A tryptophan on a β-strand, with isoleucines and a leucine close by, marks the binding site on the target, a GRAM domain-containing protein from Clostridium. Beside this hydrophobic patch lie glutamines, an arginine and a lysine-bearing stretch that runs from a loop into a helix.

Target sequence: MNKIDIDKGEKIILWSQGSLWVRDSWRQGYFFLTSRRIVFNNVAKKTLEIKLNNIIKLGIEKRVWILGIRIRQLCIDFEDEQGNKRAFIALGKPKTWSSAIKDSMTLSIAERGIFNGTDSESADNTY

Starting design, a 65-residue minibinder: DLLEEILRLLREFLRKKAEKGDEEDDDVDEVVYYAAVAIYFYLHGDIDDAERYYNWFYDLIKKNQ

All structures and binding effects described here come from computation, not experiment. The binder initially docks mainly through its second helix. Its Tyr33 lies against the target's Trp65, Ala90, Leu91 and Gly92, while its Glu24, Asp29 and Glu30 form salt bridges with the target's Arg72 or Lys93. Each variant is built on, and compared with, the best design so far, called the baseline.

With E24F/A36N, predicted binding is weaker. Phe24 keeps a backbone hydrogen bond to the target's Arg72 but cannot form the salt bridge, and Asn36 puts a polar amide against Trp65, exchanging Ile66 for Ile69. The binder's Glu30 also loses the target's Lys93, so weakened charge pairing may contribute.

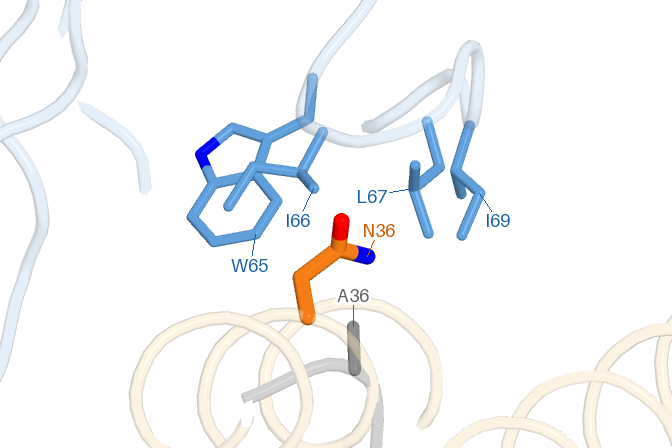
A36N near the target's Trp65, Ile66, Leu67 and Ile69, with the old side chain in gray, the new one in orange and target residues in blue. Here and below, any dashes link polar atoms that lie close in one sampled model; a bond that most other predictions lack is treated as absent in the text.

E24A/E30L/Y33M/Y53S scores far below the baseline, and no reliable docking emerges. The mutations remove the carboxylates that paired with the target's Arg72 and Lys93, along with the tyrosines that hydrogen-bonded to its Gln28 and Gln17. The costs cannot be separated.

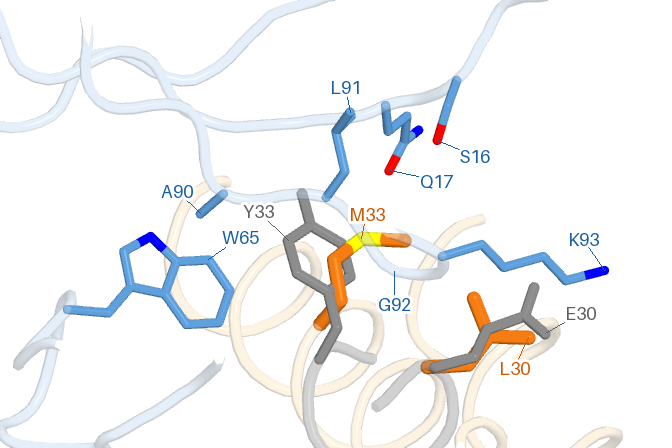
Y33M and E30L, with target residues including Trp65, Gly92 and Lys93.

D25S/D29N is expected to enhance affinity and becomes the baseline. Asn29 gives up the salt bridge to the target's Arg72, but hydrogen-bonds to the backbone of Arg72, Leu91 and Gly92 and rests against Ile71 and Pro94. An amide, unlike a carboxylate, can donate to backbone carbonyls, which plausibly explains the fit. Ser25 has no lasting contact, though it may help the binder's Asp26, which now bonds to the backbone of the target's Lys95 and Thr96.

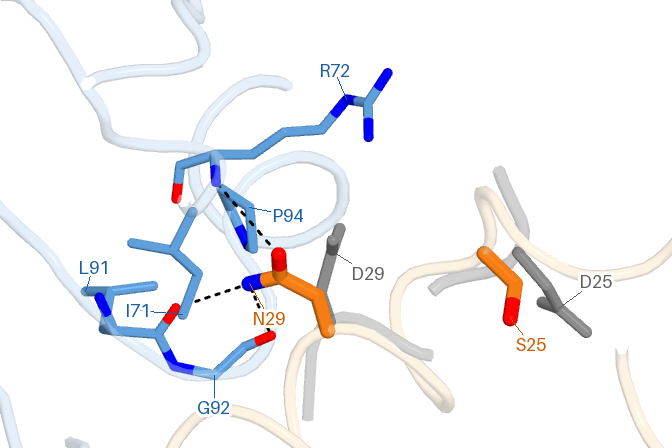
D29N and D25S beside the target's Ile71, Arg72, Leu91, Gly92 and Pro94.

Computed binding goes down with D26N/Y34F/I39L/L43Y. Asn26 still touches the target's Lys95 but loses the hydrogen bonds to Lys95 and Thr96. These residues begin a helix, where exposed backbone NH groups suit a negative charge, so neutralizing the aspartate is a likely cost. Phe34 gains packing on the target's Gln17, while the binder's Tyr53 loses its bond there. Leu39 and Tyr43 change little at the target's Leu67.

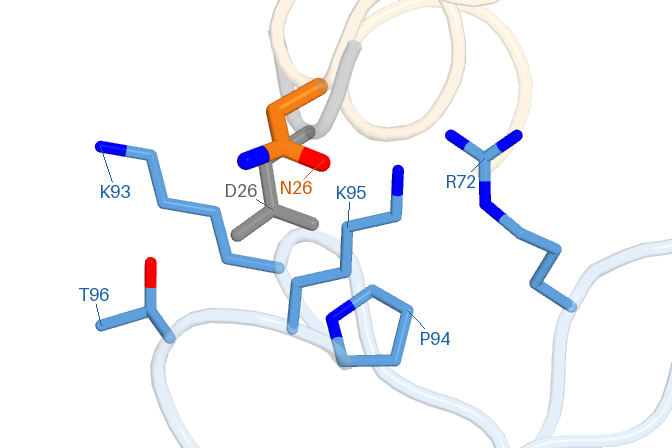
D26N next to the target's Lys93, Pro94, Lys95 and Thr96.

E24L/A36Y/Y40K/R52Q scores about level with the baseline, which stays in place. Leu24 replaces the salt bridge to the target's Arg72 with a backbone bond, Tyr36 fits against Trp65 and Ile69, and Lys40 covers Ile66 and Leu67 as the tyrosine did. Gln52 sits clear of the target. A new salt bridge from the binder's Asp27 to the target's Lys93 may offset the lost one.

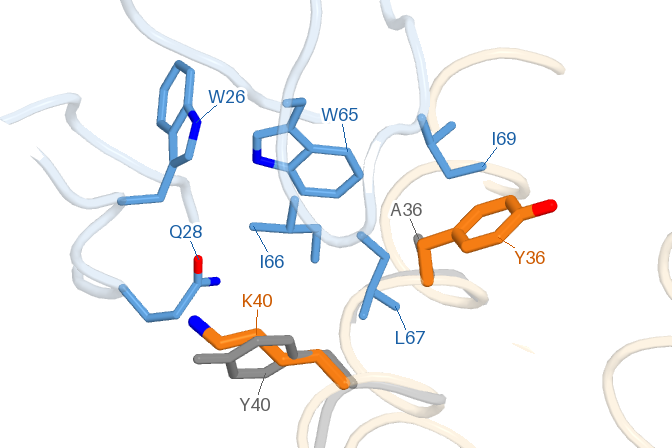
A36Y and Y40K near the target's Trp65, Ile66, Leu67 and Ile69.

Predicted binding is much weaker for Y33S/L43E. The binder's Tyr33 had filled the space among the target's Gly18, Trp65, Ile71 and Ala90 to Gly92, with hydrogen bonds to Ser19 and Gln28. Serine reaches only Trp65. Position 43 merely grazes the target's Leu67 before and after, so the missing ring is the likelier cause.

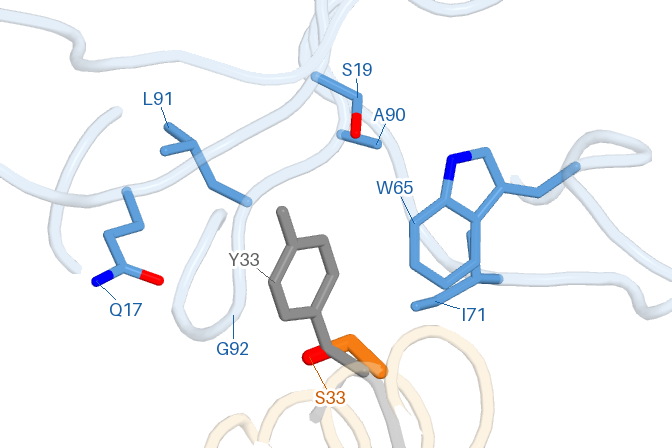
Y33S among the target's Ser19, Trp65, Ile71, Ala90, Leu91 and Gly92.

N29W/I39V/L43D/Y53S is expected to reduce affinity greatly. Trp29 retains only the target's Ile71 and forfeits the asparagine's backbone bonds, and the binder's Glu24 and Asp26 lose their bonds to Lys95. Ser53 is too short for the target's Gln17 and Gln28, and Asp43 is out of contact, although Val39 still meets Leu67.

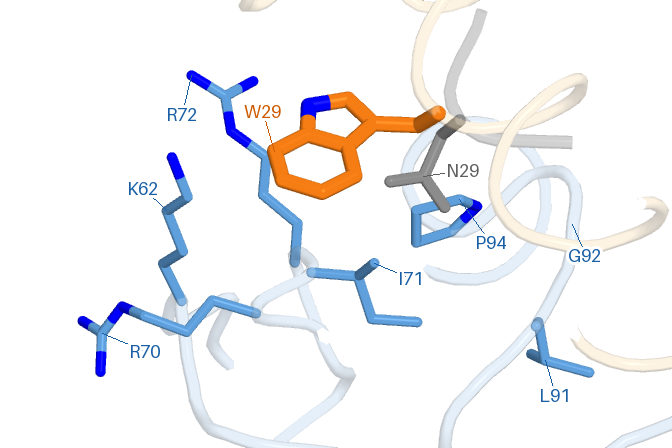
N29W beside the target's Ile71, Arg72, Leu91, Gly92 and Pro94.

With A36G/Y40F/F41Y/Y53H, computed binding goes up sharply, and this variant is carried forward. Gly36 only brushes the target's Trp65 and Ile66, where alanine had packed. Phe40 moves from Ile66 and Leu67 to the target's Gln28, joined by Tyr41, while His53 keeps the hydrogen bond to Gln17 but leaves Gln28. The binder's Val32 now meets the target's Ile71, and its Tyr33 adds a bond to the Ser19 backbone. The helix may be seating more snugly, but no single mutation can be credited.

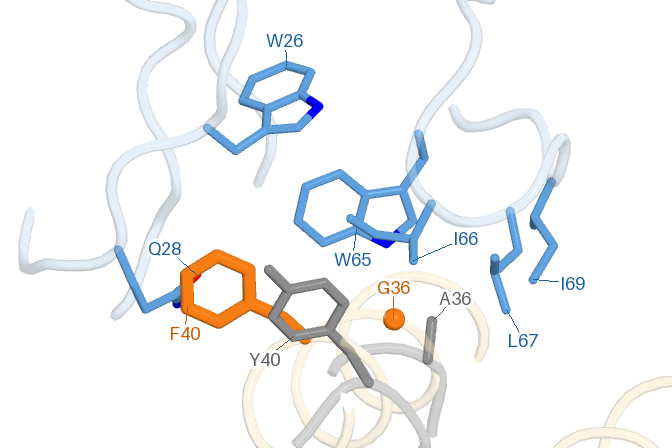
A36G and Y40F, with the target's Trp26, Gln28, Trp65, Ile66 and Leu67.

D26E/D27E/Y33V/G36E scores far below this new baseline and yields no trustworthy pose. Valine lacks the reach and hydroxyl of Tyr33, and Glu36 would bring a charge to the target's Trp65 and Ile66. Either could disrupt docking, and the effect of lengthening the aspartates near the target's Lys93 is unresolved.

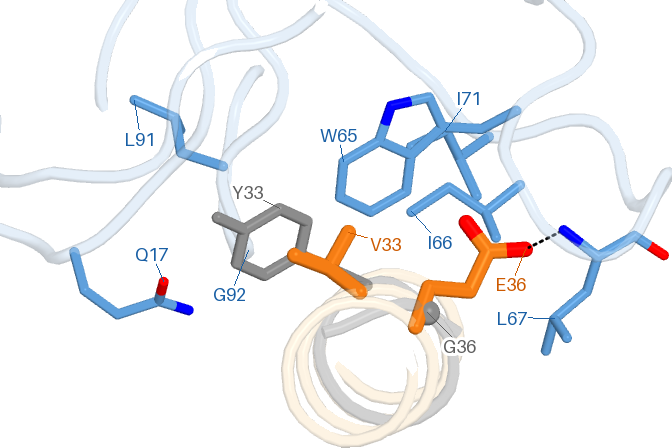
Y33V and G36E near the target's Trp65, Ile66, Ile71, Leu91 and Gly92.

For D26E/Y33A/G36M/L43M, predicted binding is far weaker. Glu26 preserves the hydrogen bonds to the target's Lys95 and Thr96, consistent with a preference for a carboxylate. Ala33, however, touches only Trp65, and the binder's Asn29 loses the target's Arg72. Met43 loosens from Leu67, and the broad contact of Met36 with the hydrophobic patch apparently cannot compensate.

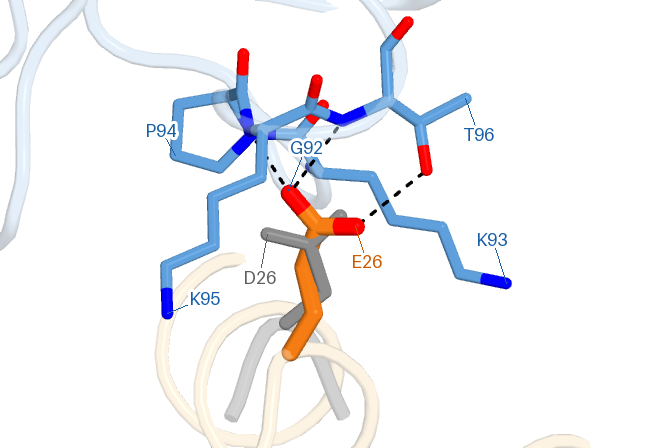
D26E beside the target's Lys93, Pro94, Lys95 and Thr96.

D26S/V32Y/Y34E/Y41F lowers computed binding. Ser26 disengages from the target's Lys93, Lys95 and Thr96, and Glu34 leaves Gln17. Tyr32 gains contact with the target's Trp65 and Ile69, and Phe41 stays on Gln28, but the binder's Tyr33 loses its bond to that glutamine. The lost polar contacts probably outweigh the added packing.

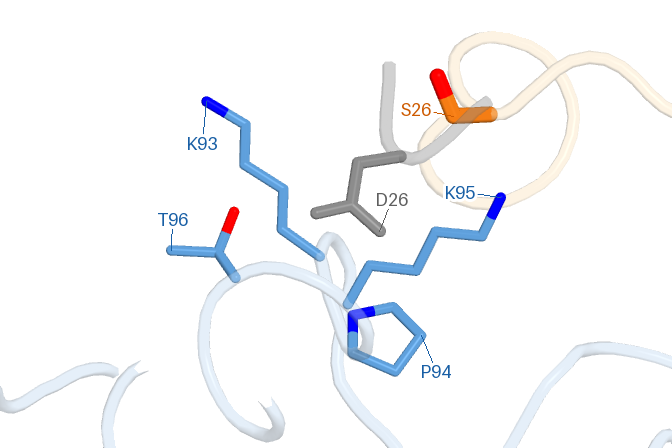
D26S and the target's Lys93, Pro94, Lys95 and Thr96.

A large drop in affinity is expected for E24L/D26V/Y33V/G36S, whose placement on the target is uncertain. Leu24 appeared earlier without net harm, and Ser36 is a small addition. Suspicion falls more on Val26 and Val33, whose side chains cannot hydrogen-bond to the target's helix start or to its Ser19 and Gln28.

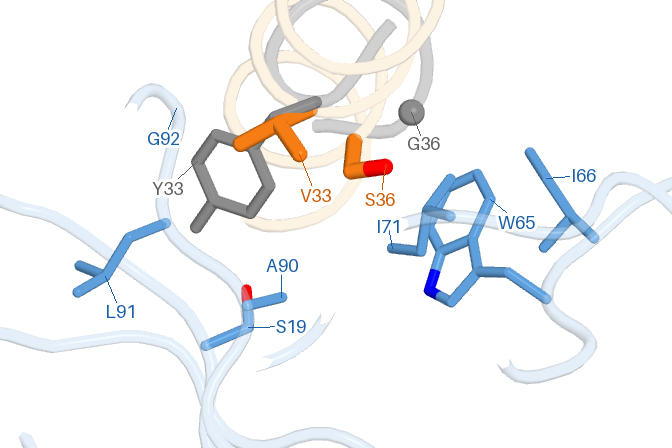
Y33V and G36S, with target residues including Ser19, Trp65, Ile66 and Ile71.

E24D/G36Q/H53Y/N55D scores far below the baseline. Asp24 pairs with the target's Arg72 and Lys95, Gln36 packs against Trp65 and Ile69 and bonds to the Ile66 backbone, Tyr53 holds Gln17, and Asp55 makes no stable contact. The binder's Tyr33 and Val37 lose interactions with the target's Gln28, but the contacts do not readily explain so large a fall.

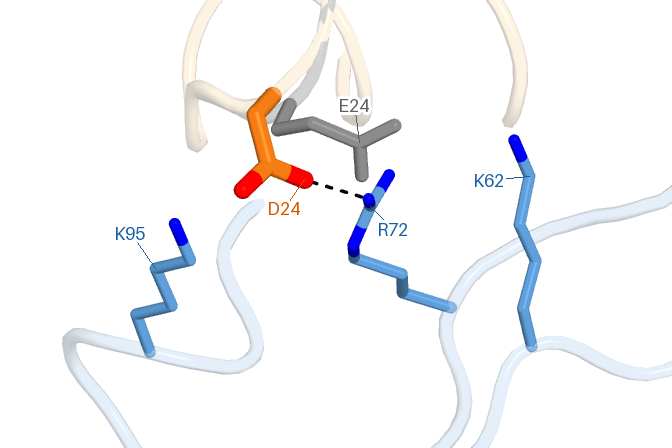
E24D near the target's Lys62, Arg72 and Lys95.

With Y33D/V37L, computed binding goes down steeply. The binder shifts, with Asp33 leaving the tyrosine's pocket for a salt bridge to the target's Arg72 and Leu37 moving from Gln28 to Trp65. The binder's Glu24 loses its own pairing with that arginine. A carboxylate seems poorly suited to the largely nonpolar pocket.

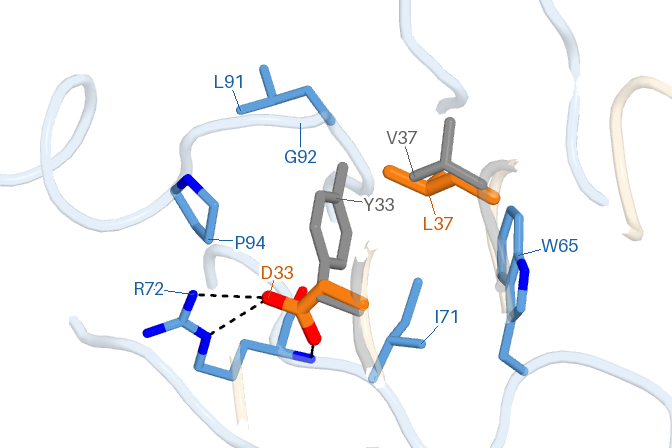
Y33D and V37L with the target's Trp65, Ile71 and Arg72, the old binder overlaid on the new pose.

Predicted binding is much weaker with L3F/E24R/D27E/E30P, and no dependable complex forms. Arg24 would face the like-charged Arg72 of the target. Proline at 30 removes the salt bridge to Lys93, lacks a backbone NH and may distort the helix where it bonds to the target's Gly92. Positions 3 and 27 had only marginal contacts.

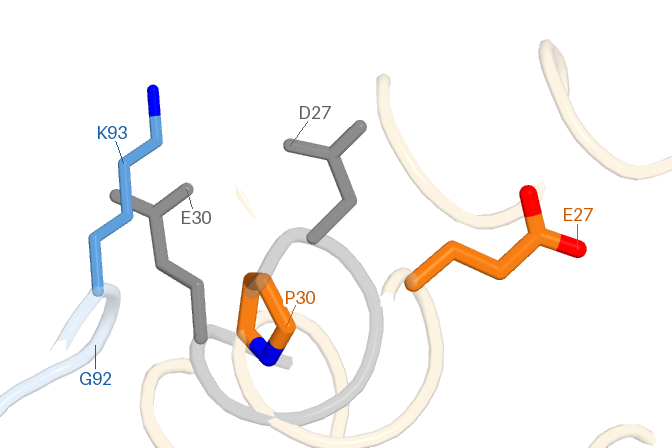
E30P and D27E beside the target's Gly92 and Lys93.

L3A/N29L/E30M/L43K is expected to reduce affinity substantially. Leu29 and Met30 retain much of the packing along the target's Ile71 and Gly92 to Pro94, but the backbone hydrogen bonds and the Lys93 salt bridge disappear. Ala3 and Lys43 miss the target's Leu67. Nonpolar bulk seems an inadequate substitute for polar contacts along this loop.

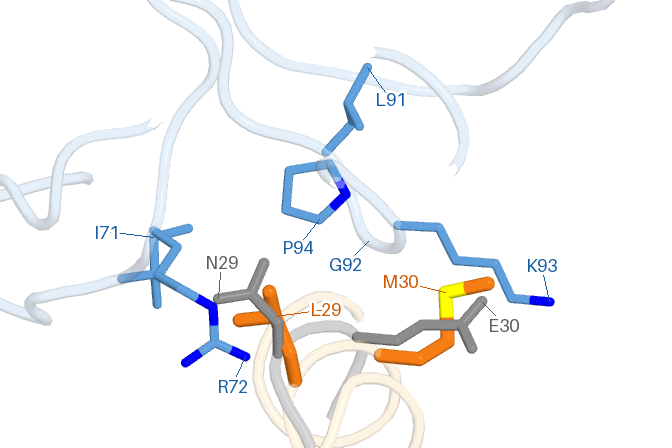
N29L and E30M along the target's Ile71, Arg72, Gly92, Lys93 and Pro94.

E12D/E24D leaves predicted binding essentially unchanged, and the baseline stands. Position 12 is outside the interface, and Asp24 keeps the salt bridge to the target's Arg72 and the backbone bond to Lys95. This suggests that the large loss with E24D/G36Q/H53Y/N55D arose from its other mutations.

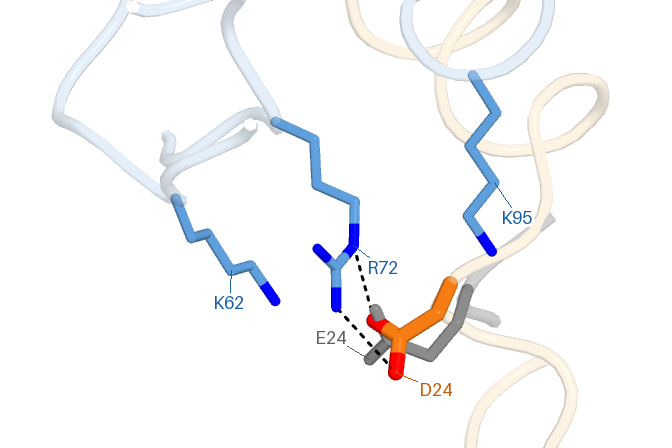
E24D with the target's Lys62, Arg72 and Lys95.

The best design overall combines D25S/D29N with A36G/Y40F/F41Y/Y53H. Its interface is modelled with confidence, and its predicted binding is far stronger than that of the start.

Final sequence: DLLEEILRLLREFLRKKAEKGDEESDDVNEVVYYAGVAIFYYLHGDIDDAERHYNWFYDLIKKNQ

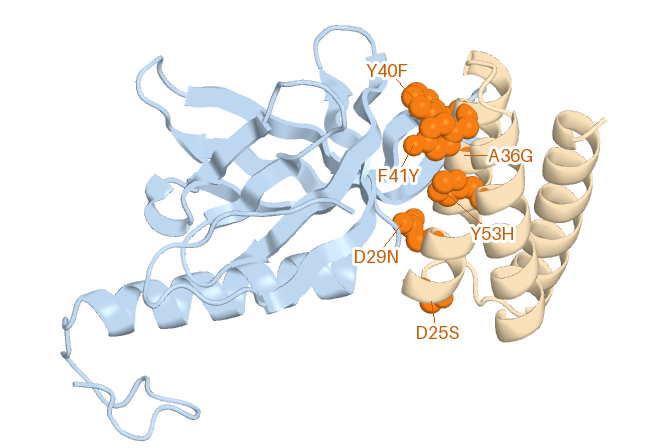
The final complex, with the target in pale blue, the binder in pale orange and side chains that differ from the start as orange spheres.

For this target, the predictions favor a helix anchored by tyrosine at binder position 33, its ring packed beside the target's Trp65 and its hydroxyl near Ser19 and Gln28. Every variant replacing it scores far lower, though each carries other mutations too. They also favor asparagine at 29 to bond with the target's backbone, a carboxylate at 26 for the helix start at Lys95 and Thr96, and glutamate at 30 for Lys93. At 24, either acid serves to pair with Arg72.

Further along the binder, the favored combination is glycine at 36, aromatic rings at 40 and 41 against the target's Gln28, and histidine at 53 for Gln17, with aliphatic residues at 32, 39 and 43 covering Ile71, Ile66 and Leu67. Size alone does not govern position 36, since a variant with tyrosine there matches its alanine baseline. The predictions argue against small or charged residues at 33, hydrophobic replacements at 29 and 30, proline at 30, loss of the acid at 26, and probably a positive charge facing the target's Arg72.